User: The target is the TRAP-T-associated universal stress protein TeaD, from Thermaceae.

Target sequence: MFKRILIPTDGTEFGRNALEQGLEVARLMGSEVTILYALENPYELLPAYSAEPPEQIEQALEQYRRESEKTLAQIKEIATAQGVRARAVLVEDSPVPAILEAAKEHDLVVMATHGRKGIERVLMGSVTDKVLHNCSTPVLVLRGSSV

Starting nanobody, numbered sequentially: QVQLVESGGGLVQAGDSLRLSCAASGRTNSIYYMAWFRQAPGKEREFVAAIRVEYGIEYYADSVRGRFTISKDNAKNTVNLRMNSLKSEDTAIYYCAAGSKKKRLGLLKAGNYDYWGQGTQVTVSS

The two are predicted to dock like this:
């Protein structure tokens, strides 16, 4: 029985319908939800030549974290409005590794059929595709919506 | 001034669970993050978990992710750490810490936290 549900989110409008559907599944089943946001650190992509990031880059990353926290807080409010007990976890990592690791502690992963670049509802998002191929936890794939 | 008081430490067996609590008092409206750090004998304090006080966003060290859960009770102004599946490697003095929003990025760095409790011992026997 699905008691602990993982819902990764990228914070986009394309993922909102999948999130709301996943929360409704959790509500009907009486499940707890973990909302996971993977915050990639773009500074890790820079050459190792520089030992520390410039101050302006550190300030931009700090603001990016704060904005991501606000986005997650709004998503928790959506879960509360649907009567679902939800936790929000932010992981500084790439989405696929973060999701696969978190999935080990959950009974179900709920994901959308497309990501932030796609508006086509039948297209499989690259993160969803990689999770499906590599995750041993059951995955429920929901149709993301557009307009 | 913010004062932090930990409770809940003790001796447990590997595989057991334990719950730590941290009560915050004083000028807590300036607190942006609350965190747990731990220090094993002969080692530096290391980050365990943090929570963004206003929104309840949770952060975890890789070594405890999935086993430990940080939470905040807004009504009681307390932060809790539920520790499941404890291992002997989790043996340490656990410290509650609080930081203001003026700190830069670096939740993992002890130096970014302004206030500290006195610590509570957790010992996990095999």
């Amino acid at each position: 029985m699905f008691k602990r549900i993982l819902i990764p989110t990228d914070g986009t409008e394309f993922g909102r319908n999948a999130l709301e559907q996943g929360l409704e599944v959790a509500r009907l089943m009486g499940s707890e939800v973990t909302i996971l946001y993977a915050l990639e650190n773009p500074y890790e992509l820079l050459p190792a030549y520089s030992a520390e990031p410039p101050e302006q880059i550190e300030q931009a990353l700090e603001q990016y974290r704060r904005e991501s926290e606000k986005t997650l807080a709004q998503i928790k409010e959506i879960a509360t409005a649907q009567g679902v007990r939800a936790r929000a976890v932010l992981v500084e990592d790439s989405p696929v590794p973060a999701i696969l690791e978190a999935a080990k502690e959950h009974d179900l992963v709920v994901m959308a059929t497309h990501g932030r670049k796609g508006i086509e509802r039948v297209l499989m998002g690259s993160v969803t595709d990689k999770v499906l191929h590599n995750c041993s936890t059951p995955v429920l794939v929901l149709r993301g919506s557009s307009v | 001034q913010v004062q932090l008081v930990e409770s809940g430490g003790g001796l447990v067996q590997a595989g057991d669970s334990l719950r730590l609590s941290c009560a915050a008092s004083g000028r807590t409206n300036s607190i942006y993050y609350m965190a747990w750090f731990r220090q094993a004998p002969g080692k530096e304090r290391e980050f365990v978990a943090a929570i963004r006080v206003e929104y309840g966003i949770e952060y975890y060290a890789d070594s405890v992710r999935g086993r430990f859960t940080i939470s905040k009770d807004n009504a009681k102004n307390t932060v809790n750490l539920r520790m499941n599946s404890l291992k002997s490697e989790d043996t340490a003095i656990y410290y509650c810490a609080a930081g203001s929003k003026k700190k830069r990025l670096g939740l993992l760095k002890a130096g970014n936290y302004d206030y500290w409790g006195q610590g509570t011992q957790v010992t996990v026997s095999s």

All structures and binding effects here are computed, not measured.

The binder's CDR3 residue Arg104 forms a salt bridge with target Glu55. In what direction, if any, would Arg104→Leu move predicted binding?

Expert: It stays about level. Leu104 rests against target Arg65 and Glu69, and its backbone hydrogen-bonds to Glu62 and Arg65. These contacts may offset the lost bridge. The parent sequence, meaning the best so far, is unchanged.

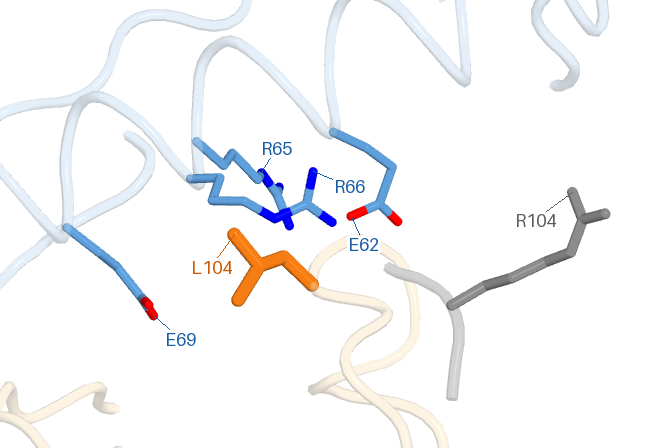
Arg104→Leu near target Glu62, Arg65, Arg66 and Glu69, with the old side chain gray, the new one orange and target residues blue. In every panel, a dashed line is a polar contact in that particular model; the text goes by what most predictions agree on, which may be fewer bonds.

User: Tyr59, in the binder's CDR2, hydrogen-bonds to target Glu69 and lies against it and Leu90. Tag the Tyr59→Val prediction: better, worse or tie.

Expert: Worse, by a wide margin. No reliable binding arrangement emerges. Valine is probably too short to bridge those residues, and its side chain cannot hydrogen-bond.

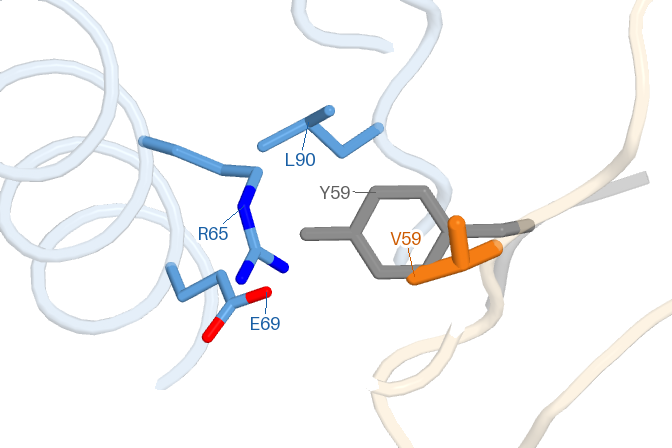
Tyr59→Val with target Arg65, Glu69 and Leu90.

User: CDR3's Leu105 leans on target Glu62. Does Leu105→Gly render the binder less effective in the prediction?

Expert: No, more effective. Gly105 only grazes target Glu62 and Arg65, while binder Tyr32 gains contact with target Arg66. Removing a greasy side chain from this charged helix surface may let the loops settle. This variant becomes the parent sequence.

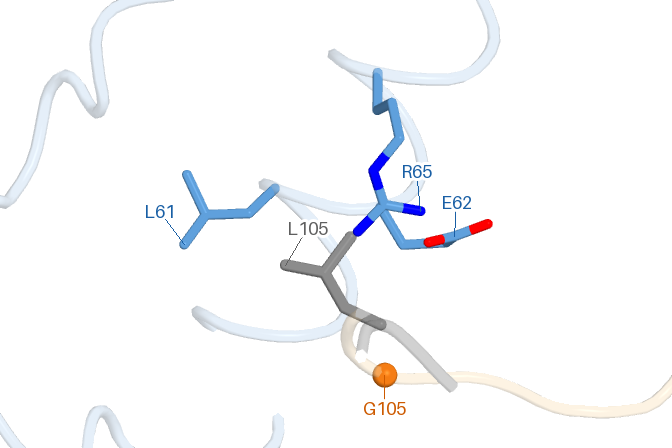
Leu105→Gly with target Leu61, Glu62 and Arg65.

User: Binder Tyr59 now touches target Arg65 as well as Glu69 and Leu90. Is Tyr59→Leu expected to make the binder stick better?

Expert: No, predicted binding is much worse, and the complex cannot be placed with confidence. Leucine is longer than valine but still lacks the ring and hydroxyl that seem to suit this spot.

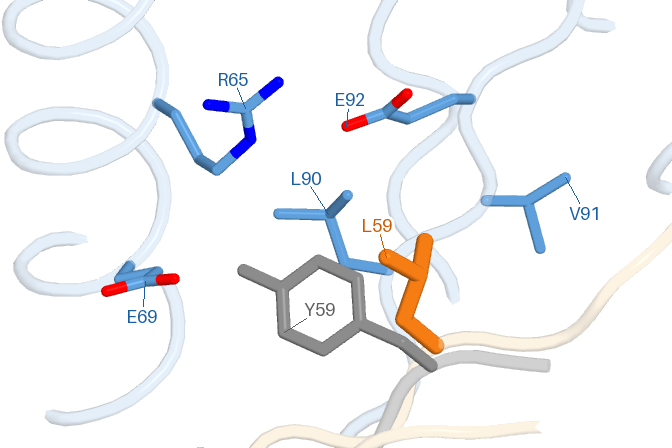
Tyr59→Leu with target Arg65, Glu69 and Leu90.

User: Which way would Tyr59→Trp, at that same site, move computed binding?

Expert: Downward, though less steeply. Trp59 keeps tyrosine's contacts, including the hydrogen bond to target Glu69, and adds Glu92. Binder Ile57 gains target Leu90, but binder Leu107 loses target Arg65. An aromatic hydrogen-bond donor apparently preserves the arrangement, though the larger ring may crowd its neighbors.

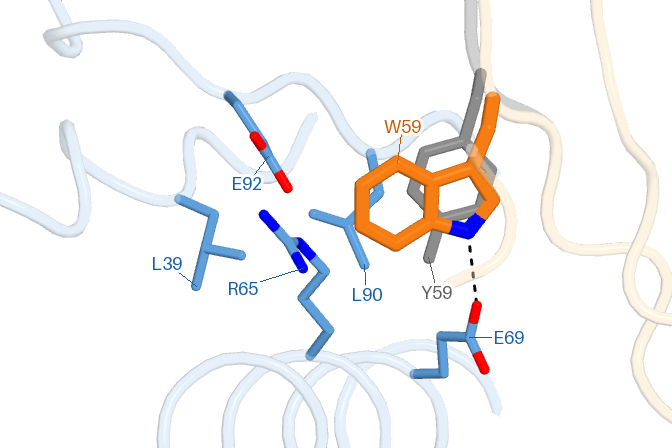
Tyr59→Trp with target Arg65, Glu69, Leu90 and Glu92.

User: CDR2's Arg52 lies against target Glu69 in a salt bridge, and CDR3's Gly106 skims target Arg65. Is Arg52→Thr with Gly106→Ser predicted to be better, worse or a tie?

Expert: Better, and both changes join the parent sequence. Thr52 lightly touches target Glu69, and Ser106 brushes Glu92. Binder Tyr32 gains a hydrogen bond to Glu69, while binder Tyr33 stops packing against it. The smaller threonine may make room for Tyr32, but neither change can be credited alone.

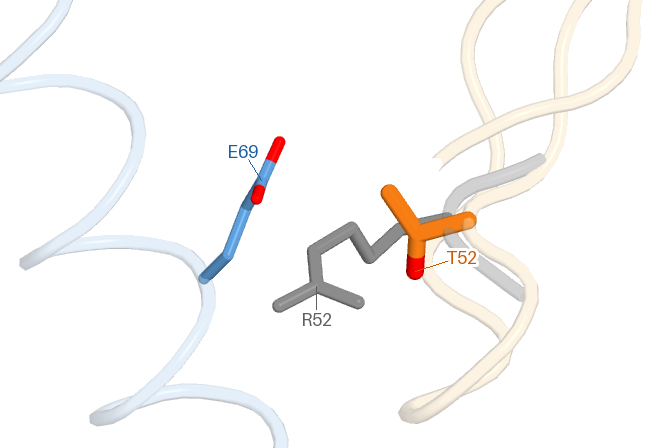
Arg52→Thr with target Glu69.

User: The binder's Glu58, in CDR2, lies along target Arg87 and Val89, salt-bridges Arg87 and makes backbone hydrogen bonds with Ala88 and Leu90. Does Glu58→Leu make it a less effective binder in the model?

Expert: Yes, far less effective. Leu58 retains the packing and backbone pairing with the target strand, but not the salt bridge. Binder Tyr32 loses target Arg66 and Glu69, and binder Tyr55 loses target Lys76, although binder Arg104 gains a bridge to Glu69. The negative charge likely helps hold the binder in position.

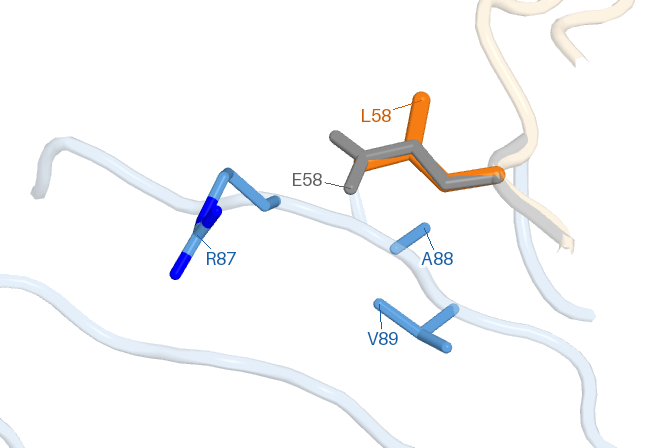
Glu58→Leu with target Arg87, Ala88 and Val89.

User: Binder Arg104 now sits near target Arg66, another positive charge. Does Arg104→Gln improve predicted binding?

Expert: No, it stays roughly where it was, so the parent keeps arginine. Gln104 makes only glancing contact with target Gln59 and Glu62. Since leucine also ties, this side chain seems to matter little.

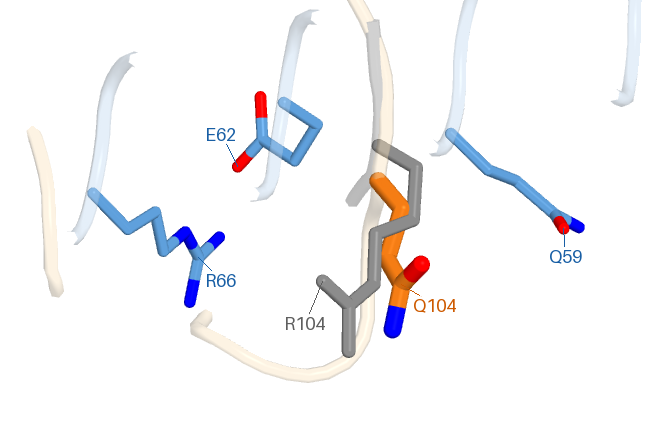
Arg104→Gln with target Gln59, Glu62 and Arg66.

User: Back at binder Glu58, paired with target Arg87, where would Glu58→Trp take predicted binding?

Expert: Sharply downward, leaving no trustworthy model of the complex. Like leucine, tryptophan removes the charge, and its bulk may also obstruct the strand pairing.

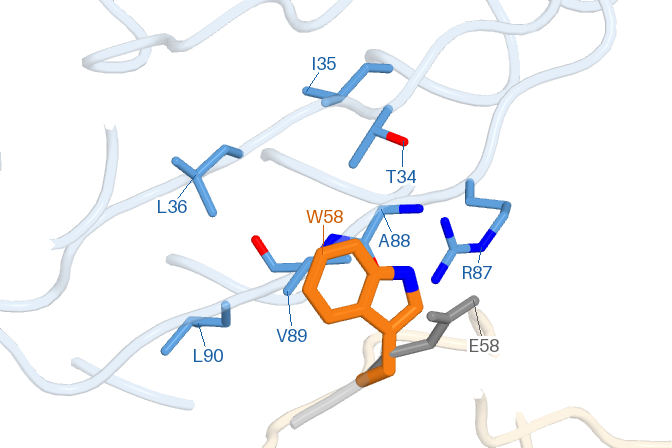
Glu58→Trp overlaid on the parent's pose, with target Arg87, Ala88, Val89 and Leu90.

User: CDR2's Gly56 just reaches target Lys76 and Ala88. How would you tag the computed result for Gly56→Pro: better, worse or tie?

Expert: Much worse. Pro56 makes the same faint contacts, but binder Tyr55 loses its backbone hydrogen bond to target Lys76, and binder Tyr32 leaves target Arg66. The loop probably needs a backbone shape that glycine allows and proline resists.

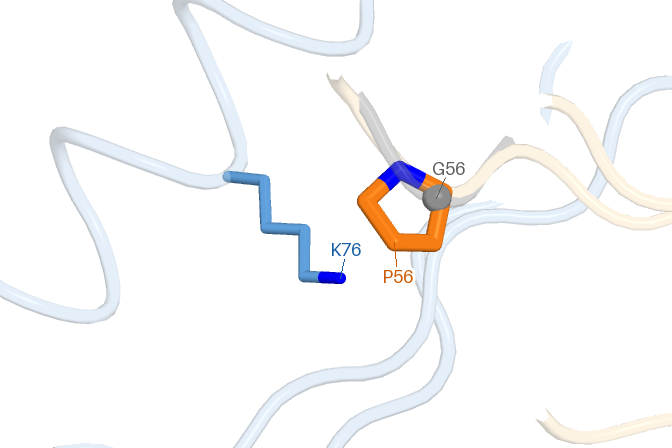
Gly56→Pro with target Lys76.

User: CDR3's Leu107 rests on target Arg65. Does Leu107→Val leave the binder less effective, as modelled?

Expert: No, about equally effective, and the parent stands. The shorter Val107 only brushes target Arg65 and Glu92, suggesting that leucine's contact contributes little.

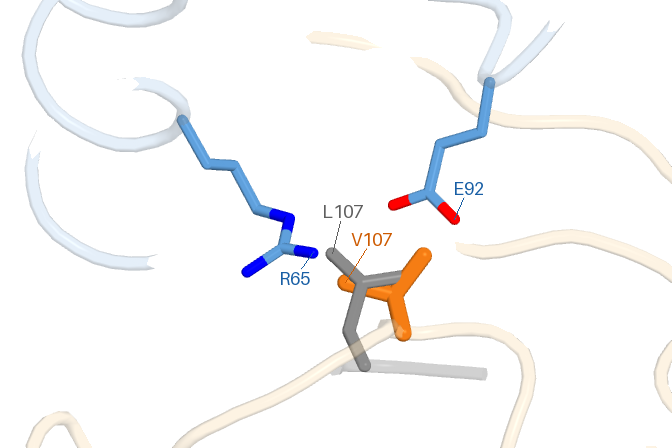
Leu107→Val with target Arg65 and Glu92.

User: CDR2's Ile57 nestles against target Glu69 and Leu72, beside binder Glu58 and its bridge to target Arg87. Would Ile57→Tyr with Glu58→Leu tighten predicted binding?

Expert: No, it makes it far worse, and no dependable placement is found. Tyrosine may be too large here, but Glu58→Leu is already very damaging alone, so tyrosine's share is unclear.

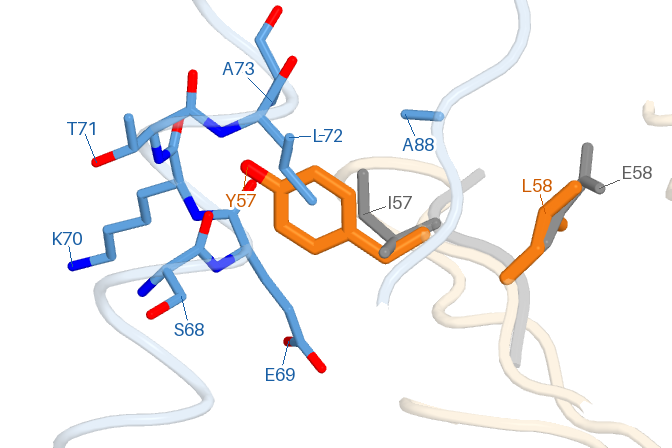
Ile57→Tyr and Glu58→Leu overlaid on the parent's pose, with target Glu69, Leu72 and Ala88.

User: Binder Gly56 skims target Lys76 and Ala88, while binder Tyr59 contacts target Arg65, Glu69 and Leu90. In what direction, if any, would Gly56→Arg with Tyr59→Phe shift computed binding?

Expert: Far downward. The binder docks differently, with Phe59 against target Tyr49 and Ala60, and Arg56 finding no consistent partner. Losing either glycine's flexibility or the hydroxyl that bonds to target Glu69 could be responsible; this variant cannot separate them.

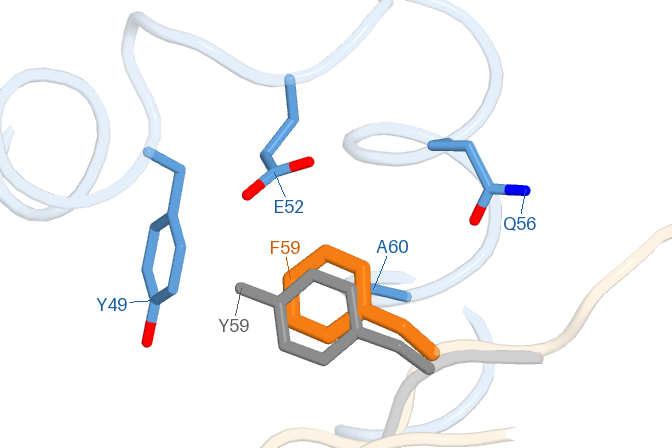
Tyr59→Phe with target Tyr49 and Ala60, the parent overlaid on the new pose.

User: CDR3's Leu108 sits against target Glu92. Is the prediction for Leu108→Pro better, worse or a tie?

Expert: A tie, so leucine stays. Pro108 has no lasting target contact. Binder Tyr32 loses target Arg66 and Glu69, and binder Tyr59 loses target Arg65, but a new salt bridge from binder Arg104 to Glu69 may compensate.

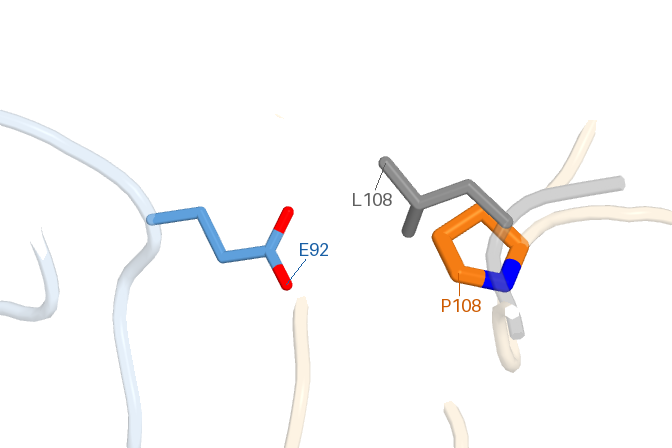
Leu108→Pro with target Glu92.

User: Gly99, early in CDR3, has no regular contact with the target. Is Gly99→Leu predicted to render the binder less effective?

Expert: No, more effective, and this change enters the parent sequence. Leu99 only grazes target Arg66, while binder Tyr33 again packs against target Glu69. So little direct contact hardly explains the gain; leucine may brace the neighboring loops.

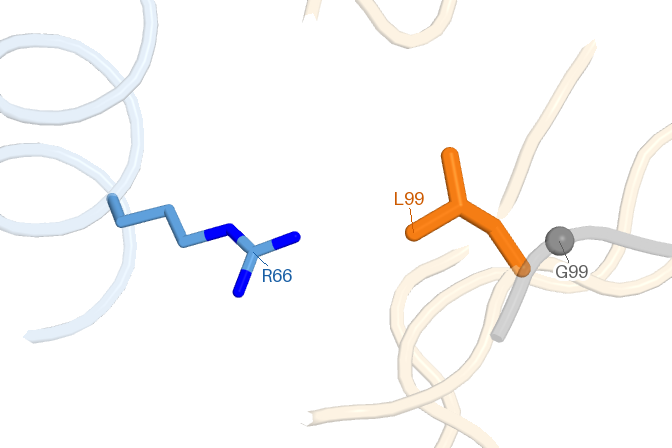
Gly99→Leu with target Arg66.

User: Binder Ile57 still contacts target Glu69 and Leu72. Does Ile57→Pro help the binder stick in the prediction?

Expert: No, predicted binding falls steeply, with no convincing bound arrangement. Proline likely gives up isoleucine's fit against the helix and distorts the backbone just before the paired strand.

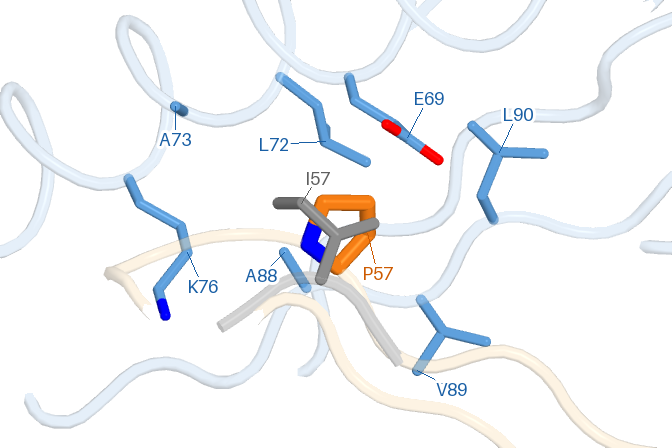
Ile57→Pro overlaid on the parent's pose, with target Glu69, Leu72, Ala88 and Leu90.

User: Which design is best overall?

Expert: The one carrying Arg52→Thr, Gly99→Leu, Leu105→Gly and Gly106→Ser. Its predicted binding is far better than the starting nanobody's, and its interface is modelled with confidence.

Final sequence: QVQLVESGGGLVQAGDSLRLSCAASGRTNSIYYMAWFRQAPGKEREFVAAITVEYGIEYYADSVRGRFTISKDNAKNTVNLRMNSLKSEDTAIYYCAALSKKKRGSLLKAGNYDYWGQGTQVTVSS

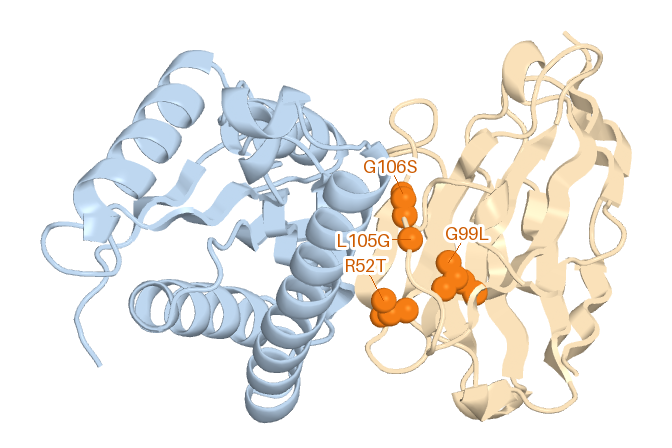
The whole final complex, with the target pale blue, the binder pale orange and side chains that differ from the start as orange spheres.

User: What does this target want from a binder?

Expert: The predictions favor a CDR2 that spans a target helix and the adjacent strand. Binder position 58 does best with glutamate, which pairs with target Arg87 while its backbone bonds to Ala88 and Leu90. Position 59 favors tyrosine, covering target Arg65 and Leu90 and hydrogen-bonding to Glu69. Binder Tyr32 and Tyr33 also bond to that glutamate, so the salt bridge from binder Arg52 appears dispensable. A flexible glycine at 56 and a hydrophobic isoleucine at 57 beat every alternative variant, with binder Tyr55 alongside reaching target Lys76.

CDR3 looks more forgiving: the predictions favor leucine at 99 and glycine at 105, and tolerate the changes tried at 104, 107 and 108. They argue against proline at 56 or 57, uncharged hydrophobic residues at 58, and aliphatic or oversized side chains at 59.